A minibinder for a thioredoxin domain-containing protein from Sphingobacteriales

The target is a thioredoxin domain-containing protein from Sphingobacteriales, possibly shown here as one domain of the whole.

Target sequence: MQKTLLIIVLAALCLNFRATAQGQNIIKPLVIGDTIPNGIWKIPLQVINERLGKKTITLNDYHNKKLIILDFWATWCGTCIAKFPHIDSLNRAYQNQVQFILVNTSNRDSDKQKVRAFIGRYIANHQALSVPIIHQKKSFNSYFPCHVLPHYVWVGVDGRIKAITEWTEVNKQNIESLIADLPLNLPVKDW
Starting minibinder, 63 residues: FRFIVAEAFGDERNSPEVQQFARRMRRIFNIDPDDDDDDVLSRSDYRKFRRYEREFKRRLEQQ

The two are predicted to dock like this:
């Protein structure tokens, strides 16, 4: 009797585990035109260089902006680093309507303290970088596929992905067009 | 990285020769060969990959 009950409980636990594993959704990559799901907006994200000293943010903290630009980078990506002054300048110029967020999900940058030290050295040498920096595991990229850096994902006021681009499209004209909700046919960065 | 190899080699990506090439590239770019999720490449490393890919394909054609 007792051993039979234990077997039934263990079988039920295995069924629950299997159902949970099958219930783990295949994460659907987001493409241009997709609405970012509410669950993704609410994910607690580790952050470095947040203006008020916060250790975590959510994307929903910036939902009031007309445009959010996710800038995927890594400490070992020289082209990414070379663009920081341009990105910081745009973020400051459009701060009322646009939020740039640097996103580091690289496995080679998994040590958050080394990334924090890198950013500290950058700011000391360049005197400013006002953009918050998300540090997350590469599983975050399951929502935002990225294969070659730098990589930019543009999120509009309606919560939809408006563009996925290289750095050459990140400029005043394209930002102002998206703020004005004008149609854009930006070159798509297909990887 | 797995995506980049698939784009370069298509249906041949699973051949033993391409898989050996891909393992060599993972070493060159410091990509963990045992990680299920590949890291990305910088623009400069991607240009190196394209150069190595052309050399590799040339050598296969000479067989």
């Amino acid at each position: 009797m007792q051993k039979t009950l234990l077997i039934i409980v263990l079988a039920a636990l295995c069924l629950n585990f299997r159902a949970t594993a099958q219930g783990q959704n295949i994460i659907k990559p987001l493409v241009i035109g997709d609405t970012i799901p509410n669950g993704i907006w609410k994910i607690p994200l580790q952050v470095i260089n947040e203006r008020l000293g916060k250790k975590t943010i959510t994307l929903n903290d910036y939902h009031n902006k007309k445009l959010i630009i996710l800038d995927f980078w890594a400490t070992w990506c020289g082209t990414c680093i070379a663009k920081f002054p341009h990105i910081d300048s745009l973020n400051r110029a459009y701060q009322n309507q646009v939020q740039f967020i640097l996103v580091n999900t690289s496995n080679r940058d998994s040590d958050k303290q080394k990334v924090r030290a890198f950013i500290g050295r950058y700011i000391a040498n360049h005197q400013a970088l006002s953009v918050p920096i998300i540090h997350q595991k590469k599983s975050f990229n399951s929502y935002f596929p990225c294969h070659v850096l730098p990589h930019y994902v543009w999120v509009g006021v309606d919560g939809r992905i408006k563009a996925i681009t290289e750095w050459t499209e990140v400029n005043k004209q394209n930002i102002e067009s998206l703020i004005a909700d004008l149609p854009l046919n930006l070159p798509v960065k297909d990887w | 990285f797995r995506f980049i190899v698939a784009e370069a080699f298509g249906d041949e990506r699973n051949s033993p020769e391409v898989q050996q090439f891909a393992r060599r590239m993972r070493r060159i770019f410091n990509i963990d060969p045992d990680d299920d999720d590949d890291d990305v490449l910088s623009r400069s490393d991607y240009r190196k990959f394209r150069r190595y890919e052309r050399e590799f394909k040339r050598r296969l054609e000479q067989q």

Structures and binding effects alike are computed estimates from models, and none has been tested by experiment.

The first candidate carried Y46R, a mutation in the binder's third helix, and its computed binding went down. In the template, the binder's Tyr46 lay against the target's Val148 and Trp191, one a greasy side chain and the other a large aromatic one. With arginine there, the model no longer gave a placement that could be trusted, so no replacement contacts can be read. A likely reason is that a charged side chain is a poor substitute for an aromatic ring against such a surface. The template stayed as it was.

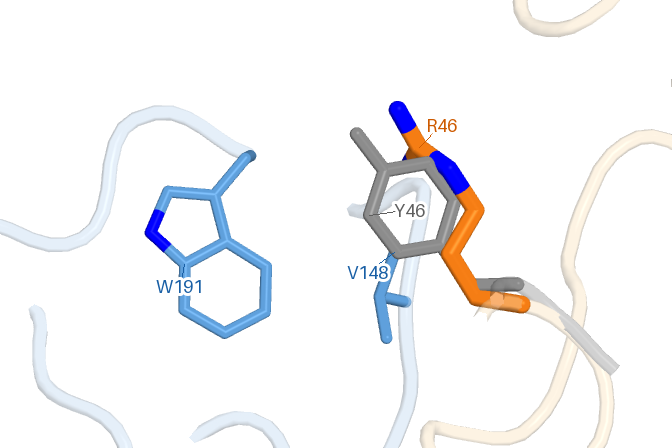
Y46R on the binder, with the old side chain in gray, the new one in orange and the target's Val148 and Trp191 in blue. Only one of the repeated predictions is pictured each time, with dashes for its possible hydrogen bonds; the description keeps to bonds found in a majority of the models.

Next came D38P, in the acidic loop between the binder's second and third helices. Computed binding again went down. The binder's Asp38 had made only slight contact with the target's Lys138, so little was at stake in direct contacts. Once more the model could not place the candidate reliably. Proline is much stiffer than aspartate, and it may have held the loop in a shape that suits the target less well. The template was kept.

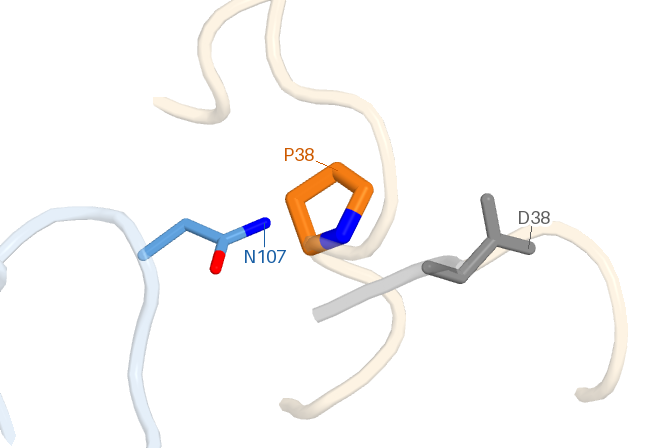
D38P in the binder's acidic loop, with the target's Asn107 nearby.

The third candidate returned to helix 3 with Y46S, and computed binding went down for this one too. Serine is small and polar, and it has no ring to cover the target's Val148 and Trp191, the two residues that Tyr46 had been touching. That loss of aromatic surface probably explains the result, although the pose was again too uncertain to show what serine does there. The unmodified template went forward.

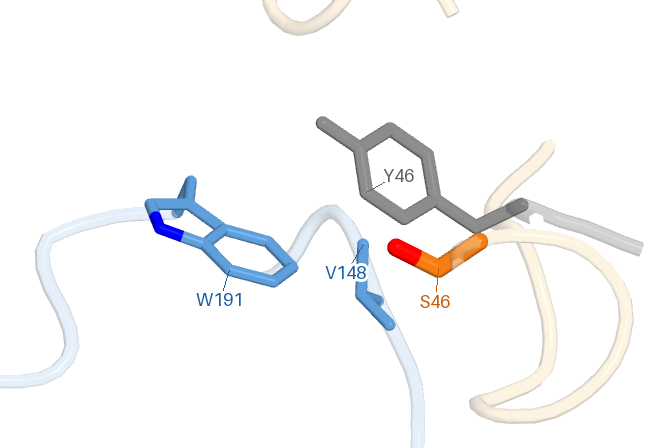
Y46S on the binder's helix 3, with the target's Val148 and Trp191.

F29E changed a residue in the binder's helix 2, and computed binding fell. The contact at stake was unusual: Phe29 reached the target's Arg108 through a hydrogen bond from its backbone, not through its ring. The candidate had no dependable pose, so the fate of that bond is unknown. Since the ring itself was not seen touching the target, the contacts do not explain the drop. One possibility is that the large hydrophobic side chain matters to the binder's own fold. The template did not change.

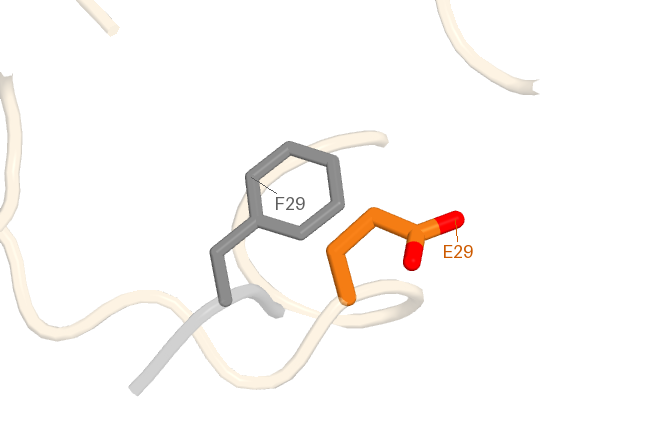
F29E on the binder's helix 2, where no target residue is close enough to be drawn.

The following candidate, D39E, lengthened an acidic side chain in the loop, and computed binding went up by a wide margin. In the template, the binder's Asp39 hydrogen-bonded to the target's Ser106, rested against it, hydrogen-bonded to the backbone of Asn107 and Arg108, and formed a salt bridge with Arg108. Glutamate kept all of this and also lay against Asn107 and Arg108. Elsewhere, the binder's Asp37 lost a backbone hydrogen bond to Lys138, and Ser42 lost its contact with Cys77. Glutamate has the same charge on a longer side chain, and the extra length probably allowed the broader contact. D39E became part of the template.

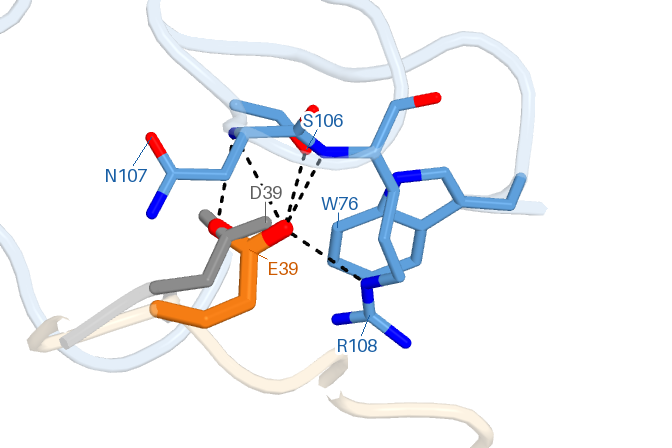
D39E in the binder's loop, with the target's Trp76, Ser106, Asn107 and Arg108.

On this new template, I4M altered the binder's first helix, and computed binding dropped sharply. Ile4 had touched both His147 and Trp191 of the target; methionine touched only His147. The backbone hydrogen bond from the binder's Phe29 to Arg108 also disappeared. Methionine is hydrophobic too, so greasiness alone does not settle the matter. Its longer, more flexible side chain perhaps fits less well beside Trp191 than the compact, branched isoleucine. Ile4 was retained.

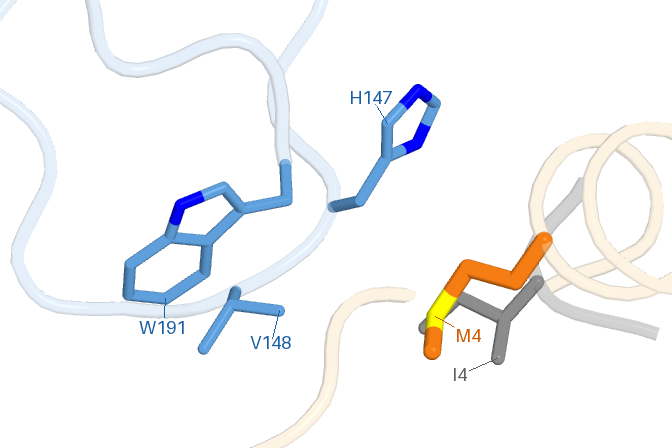
I4M on the binder's helix 1, with the target's His147, Val148 and Trp191.

Y46W put a larger aromatic residue at the helix 3 position tried earlier, and computed binding went far down. The new tryptophan still lay against the target's Val148 and Trp191, just as tyrosine had. What vanished was a contact elsewhere, between the binder's Phe3 and the same Trp191. The added bulk may have disturbed how the two helices share that residue, but this is only an inference. An aromatic ring at position 46 was evidently not enough by itself. Tyr46 remained in the template.

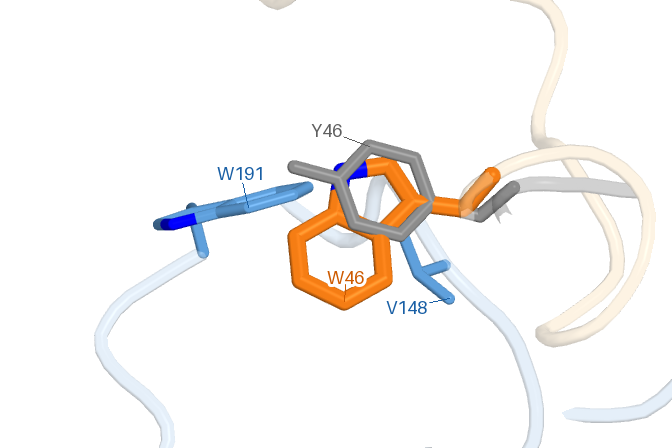
Y46W on the binder's helix 3, with the target's Val148 and Trp191.

With L41F, a mutation near the end of the binder's loop, the computed binding fell steeply. Leu41 held the target through backbone-to-backbone hydrogen bonds with His147 and Leu149, and phenylalanine kept both. Asp37 even gained a backbone hydrogen bond to Asn107. Against that, Ile4 lost its contact with His147, and Glu7 lost its contact with Trp191. The wide, flat ring is probably harder to accommodate here than leucine, at the expense of contacts made by helix 1. The candidate was dropped.

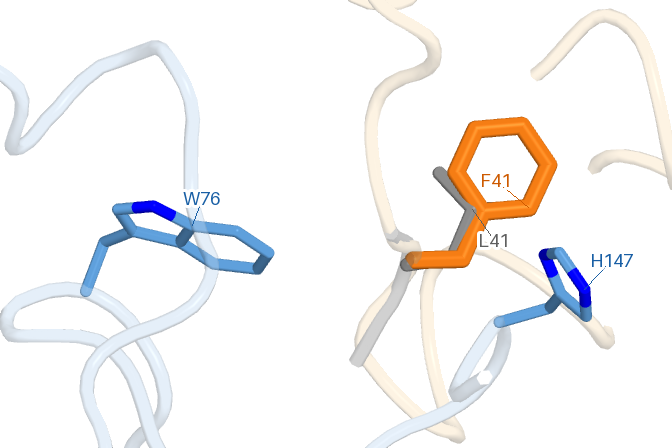
L41F in the binder's loop, with the target's Trp76 and His147.

F3Y, in helix 1, added a single hydroxyl group to an aromatic ring, and computed binding went down. Phe3 had lain against the target's His147 and Trp191, while tyrosine kept only His147. Two neighbors on the binder, Ile4 and Glu7, also lost their contacts with Trp191. The extra polar group is probably unwelcome where the ring had met Trp191. Phe3 stayed.

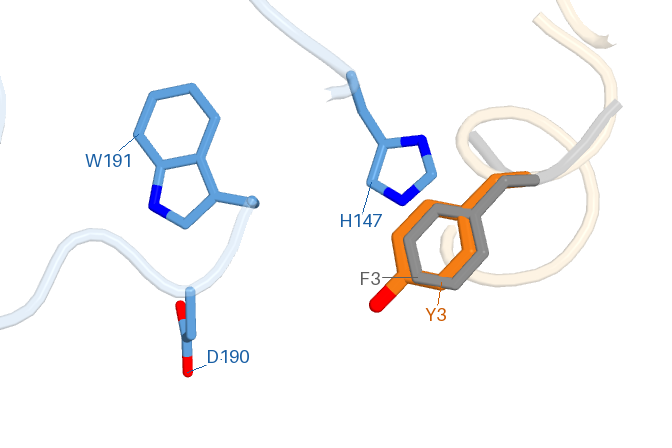
F3Y on the binder's helix 1, with the target's His147, Asp190 and Trp191.

F29D tried the shorter acid at the helix 2 position, and computed binding went down by a large amount. As with glutamate at this site, no reliable pose emerged, so it is unclear whether the backbone hydrogen bond to the target's Arg108 survived. Both acids replace a big hydrophobic side chain with a charged one, which may harm the binder's own structure, though the contacts cannot confirm it. The template was left alone.

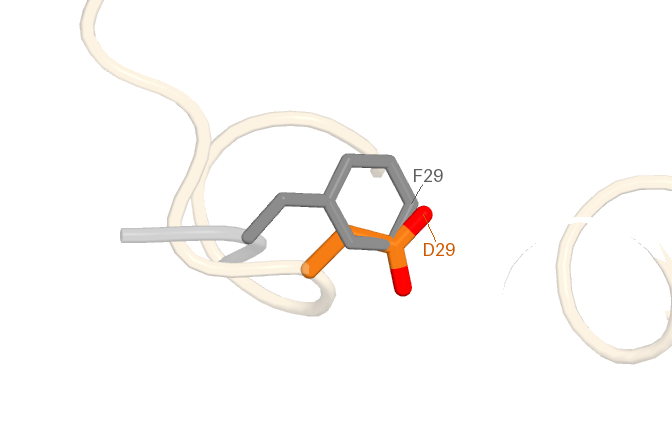
F29D on the binder's helix 2, with no target residue close enough to be drawn.

L41Y brought another aromatic residue to position 41, and the computed binding was far lower. The template's backbone pairing with His147 and Leu149 could not be checked, because the model gave no trustworthy placement. As with phenylalanine, the size of the ring is a plausible cause. Leu41 was kept.

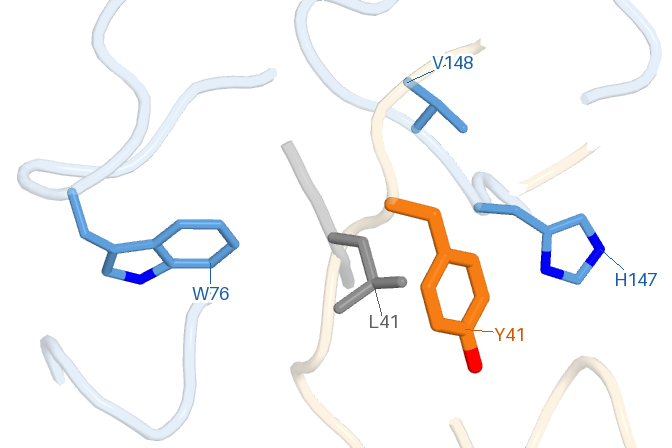
L41Y in the binder's loop, with the target's Trp76, His147 and Val148.

L41I then replaced leucine with a side chain of the same size but a different branching pattern, and computed binding went up. The backbone hydrogen bonds to the target's His147 and Leu149 were unchanged. The one visible gain was at a neighbor, where the binder's Asp38 now hydrogen-bonded to His147. Isoleucine branches closer to the backbone, which may suit this extended stretch, but the contacts at position 41 do not show why it was better. L41I joined D39E in the template.

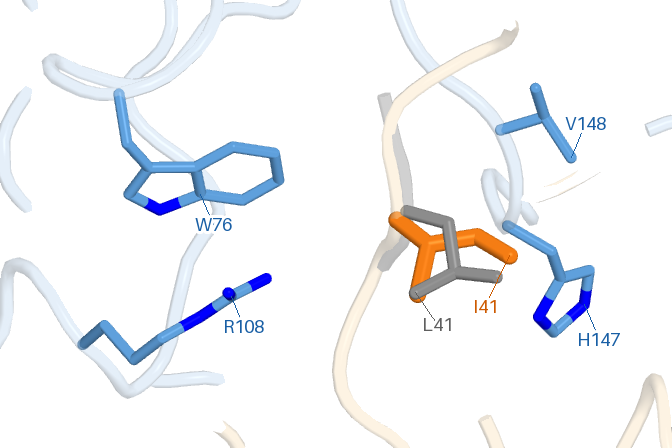
L41I in the binder's loop, with the target's Trp76, Arg108, His147 and Val148.

One residue earlier in the loop, V40P was tried, and computed binding went down. The binder's Val40 had touched Trp76, Ser106, Cys146, His147 and Leu149 of the target, and its backbone had hydrogen-bonded to Arg108. Proline kept Trp76, His147 and Leu149 but lost the rest, including the hydrogen bond. Phe3 also lost its contact with Trp191. Proline's rigid ring probably prevented the backbone from settling as it had before. Val40 was retained.

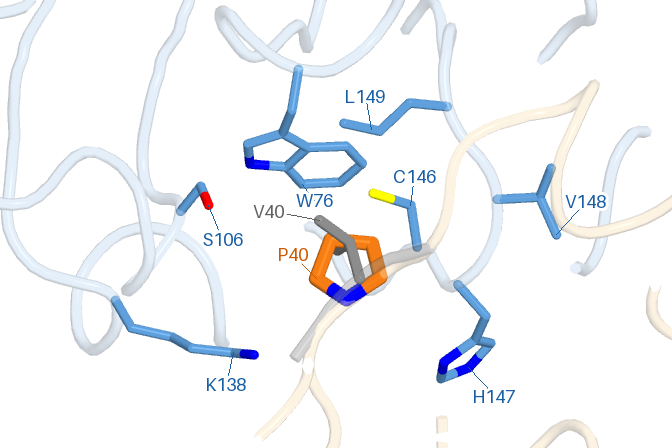
V40P in the binder's loop, with the target's Trp76, Ser106, Lys138, Cys146, His147, Val148 and Leu149.

I31V trimmed one carbon from a side chain just after helix 2, and computed binding went down. Both isoleucine and valine made only glancing contact with the target's Arg108, and no other contact changed. The contacts therefore do not explain the drop; the slightly smaller hydrophobic surface is the only obvious difference. Ile31 stayed in the template.

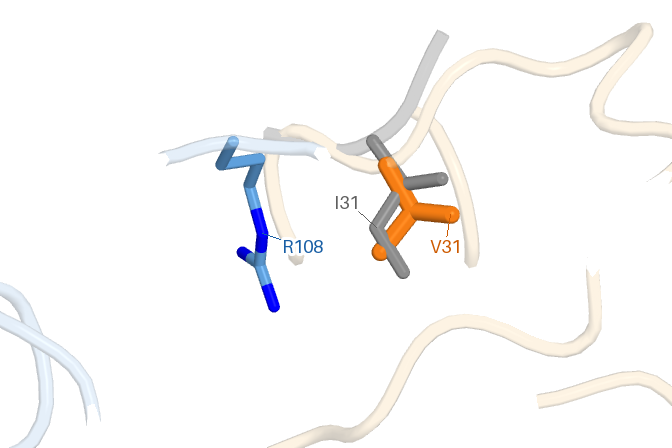
I31V in the binder's loop after helix 2, with the target's Arg108.

D45E lengthened an acid at the start of the binder's helix 3, and computed binding went up. Asp45 had made no steady contact with the target. Glutamate lay against Trp76 and formed a salt bridge with Arg108, while the hydrogen bond between the binder's Asp38 and His147 was lost. The added length probably brought the negative charge within range of Arg108. The mutation was carried into the template.

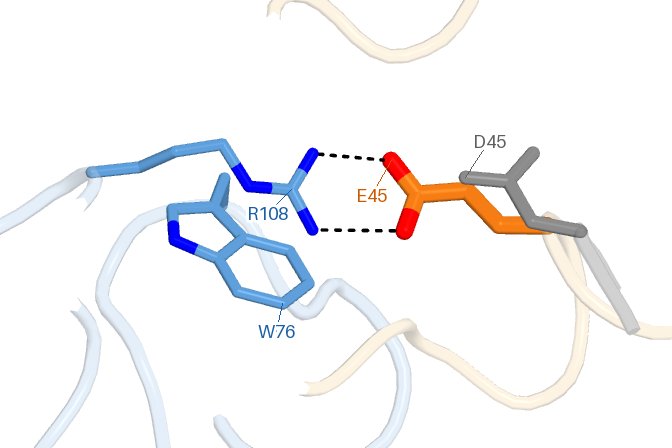
D45E on the binder's helix 3, with the target's Trp76 and Arg108.

The best design overall combines D39E, L41I and D45E, and its computed binding is far above that of the starting design.

Final minibinder: FRFIVAEAFGDERNSPEVQQFARRMRRIFNIDPDDDDDEVISRSEYRKFRRYEREFKRRLEQQ

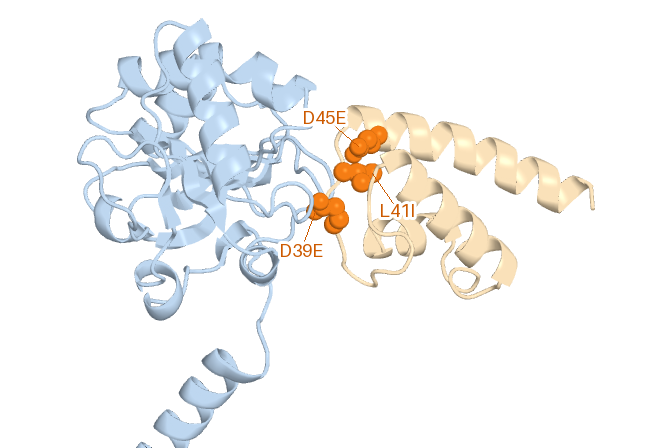
The whole modeled complex, with the target in pale blue, the binder in pale orange, and the changed side chains at positions 39, 41 and 45 as orange spheres.

The predictions favor a binder that meets this target in two ways. One is a greasy, aromatic contact with His147, Val148 and Trp191. There, Phe3, Ile4 and Tyr46 did better than every replacement tried: a polar group at 3, a flexible chain at 4, and a charge, a small polar residue or a bulkier ring at 46. The other is an acidic contact with Arg108 and its neighbors Ser106 and Asn107. Glutamate was favored over aspartate at both 39 and 45, where the longer side chain touched more of the target.

Between these regions, the loop works largely through its backbone. The predictions favor valine over proline at 40, and isoleucine over leucine at 41, with both aromatic residues far behind. Proline at 38 also scored poorly, so stiffening this loop looks unwise. Phe29 is best left alone, since both acids lowered computed binding there, and Ile31 was preferred to valine, though neither preference is explained by the contacts. Ser42, touching Trp76 and Cys77, and Arg43, which pairs with Leu149 through its backbone and with Glu166 through a salt bridge, were never varied, so their importance is only suggested by the model.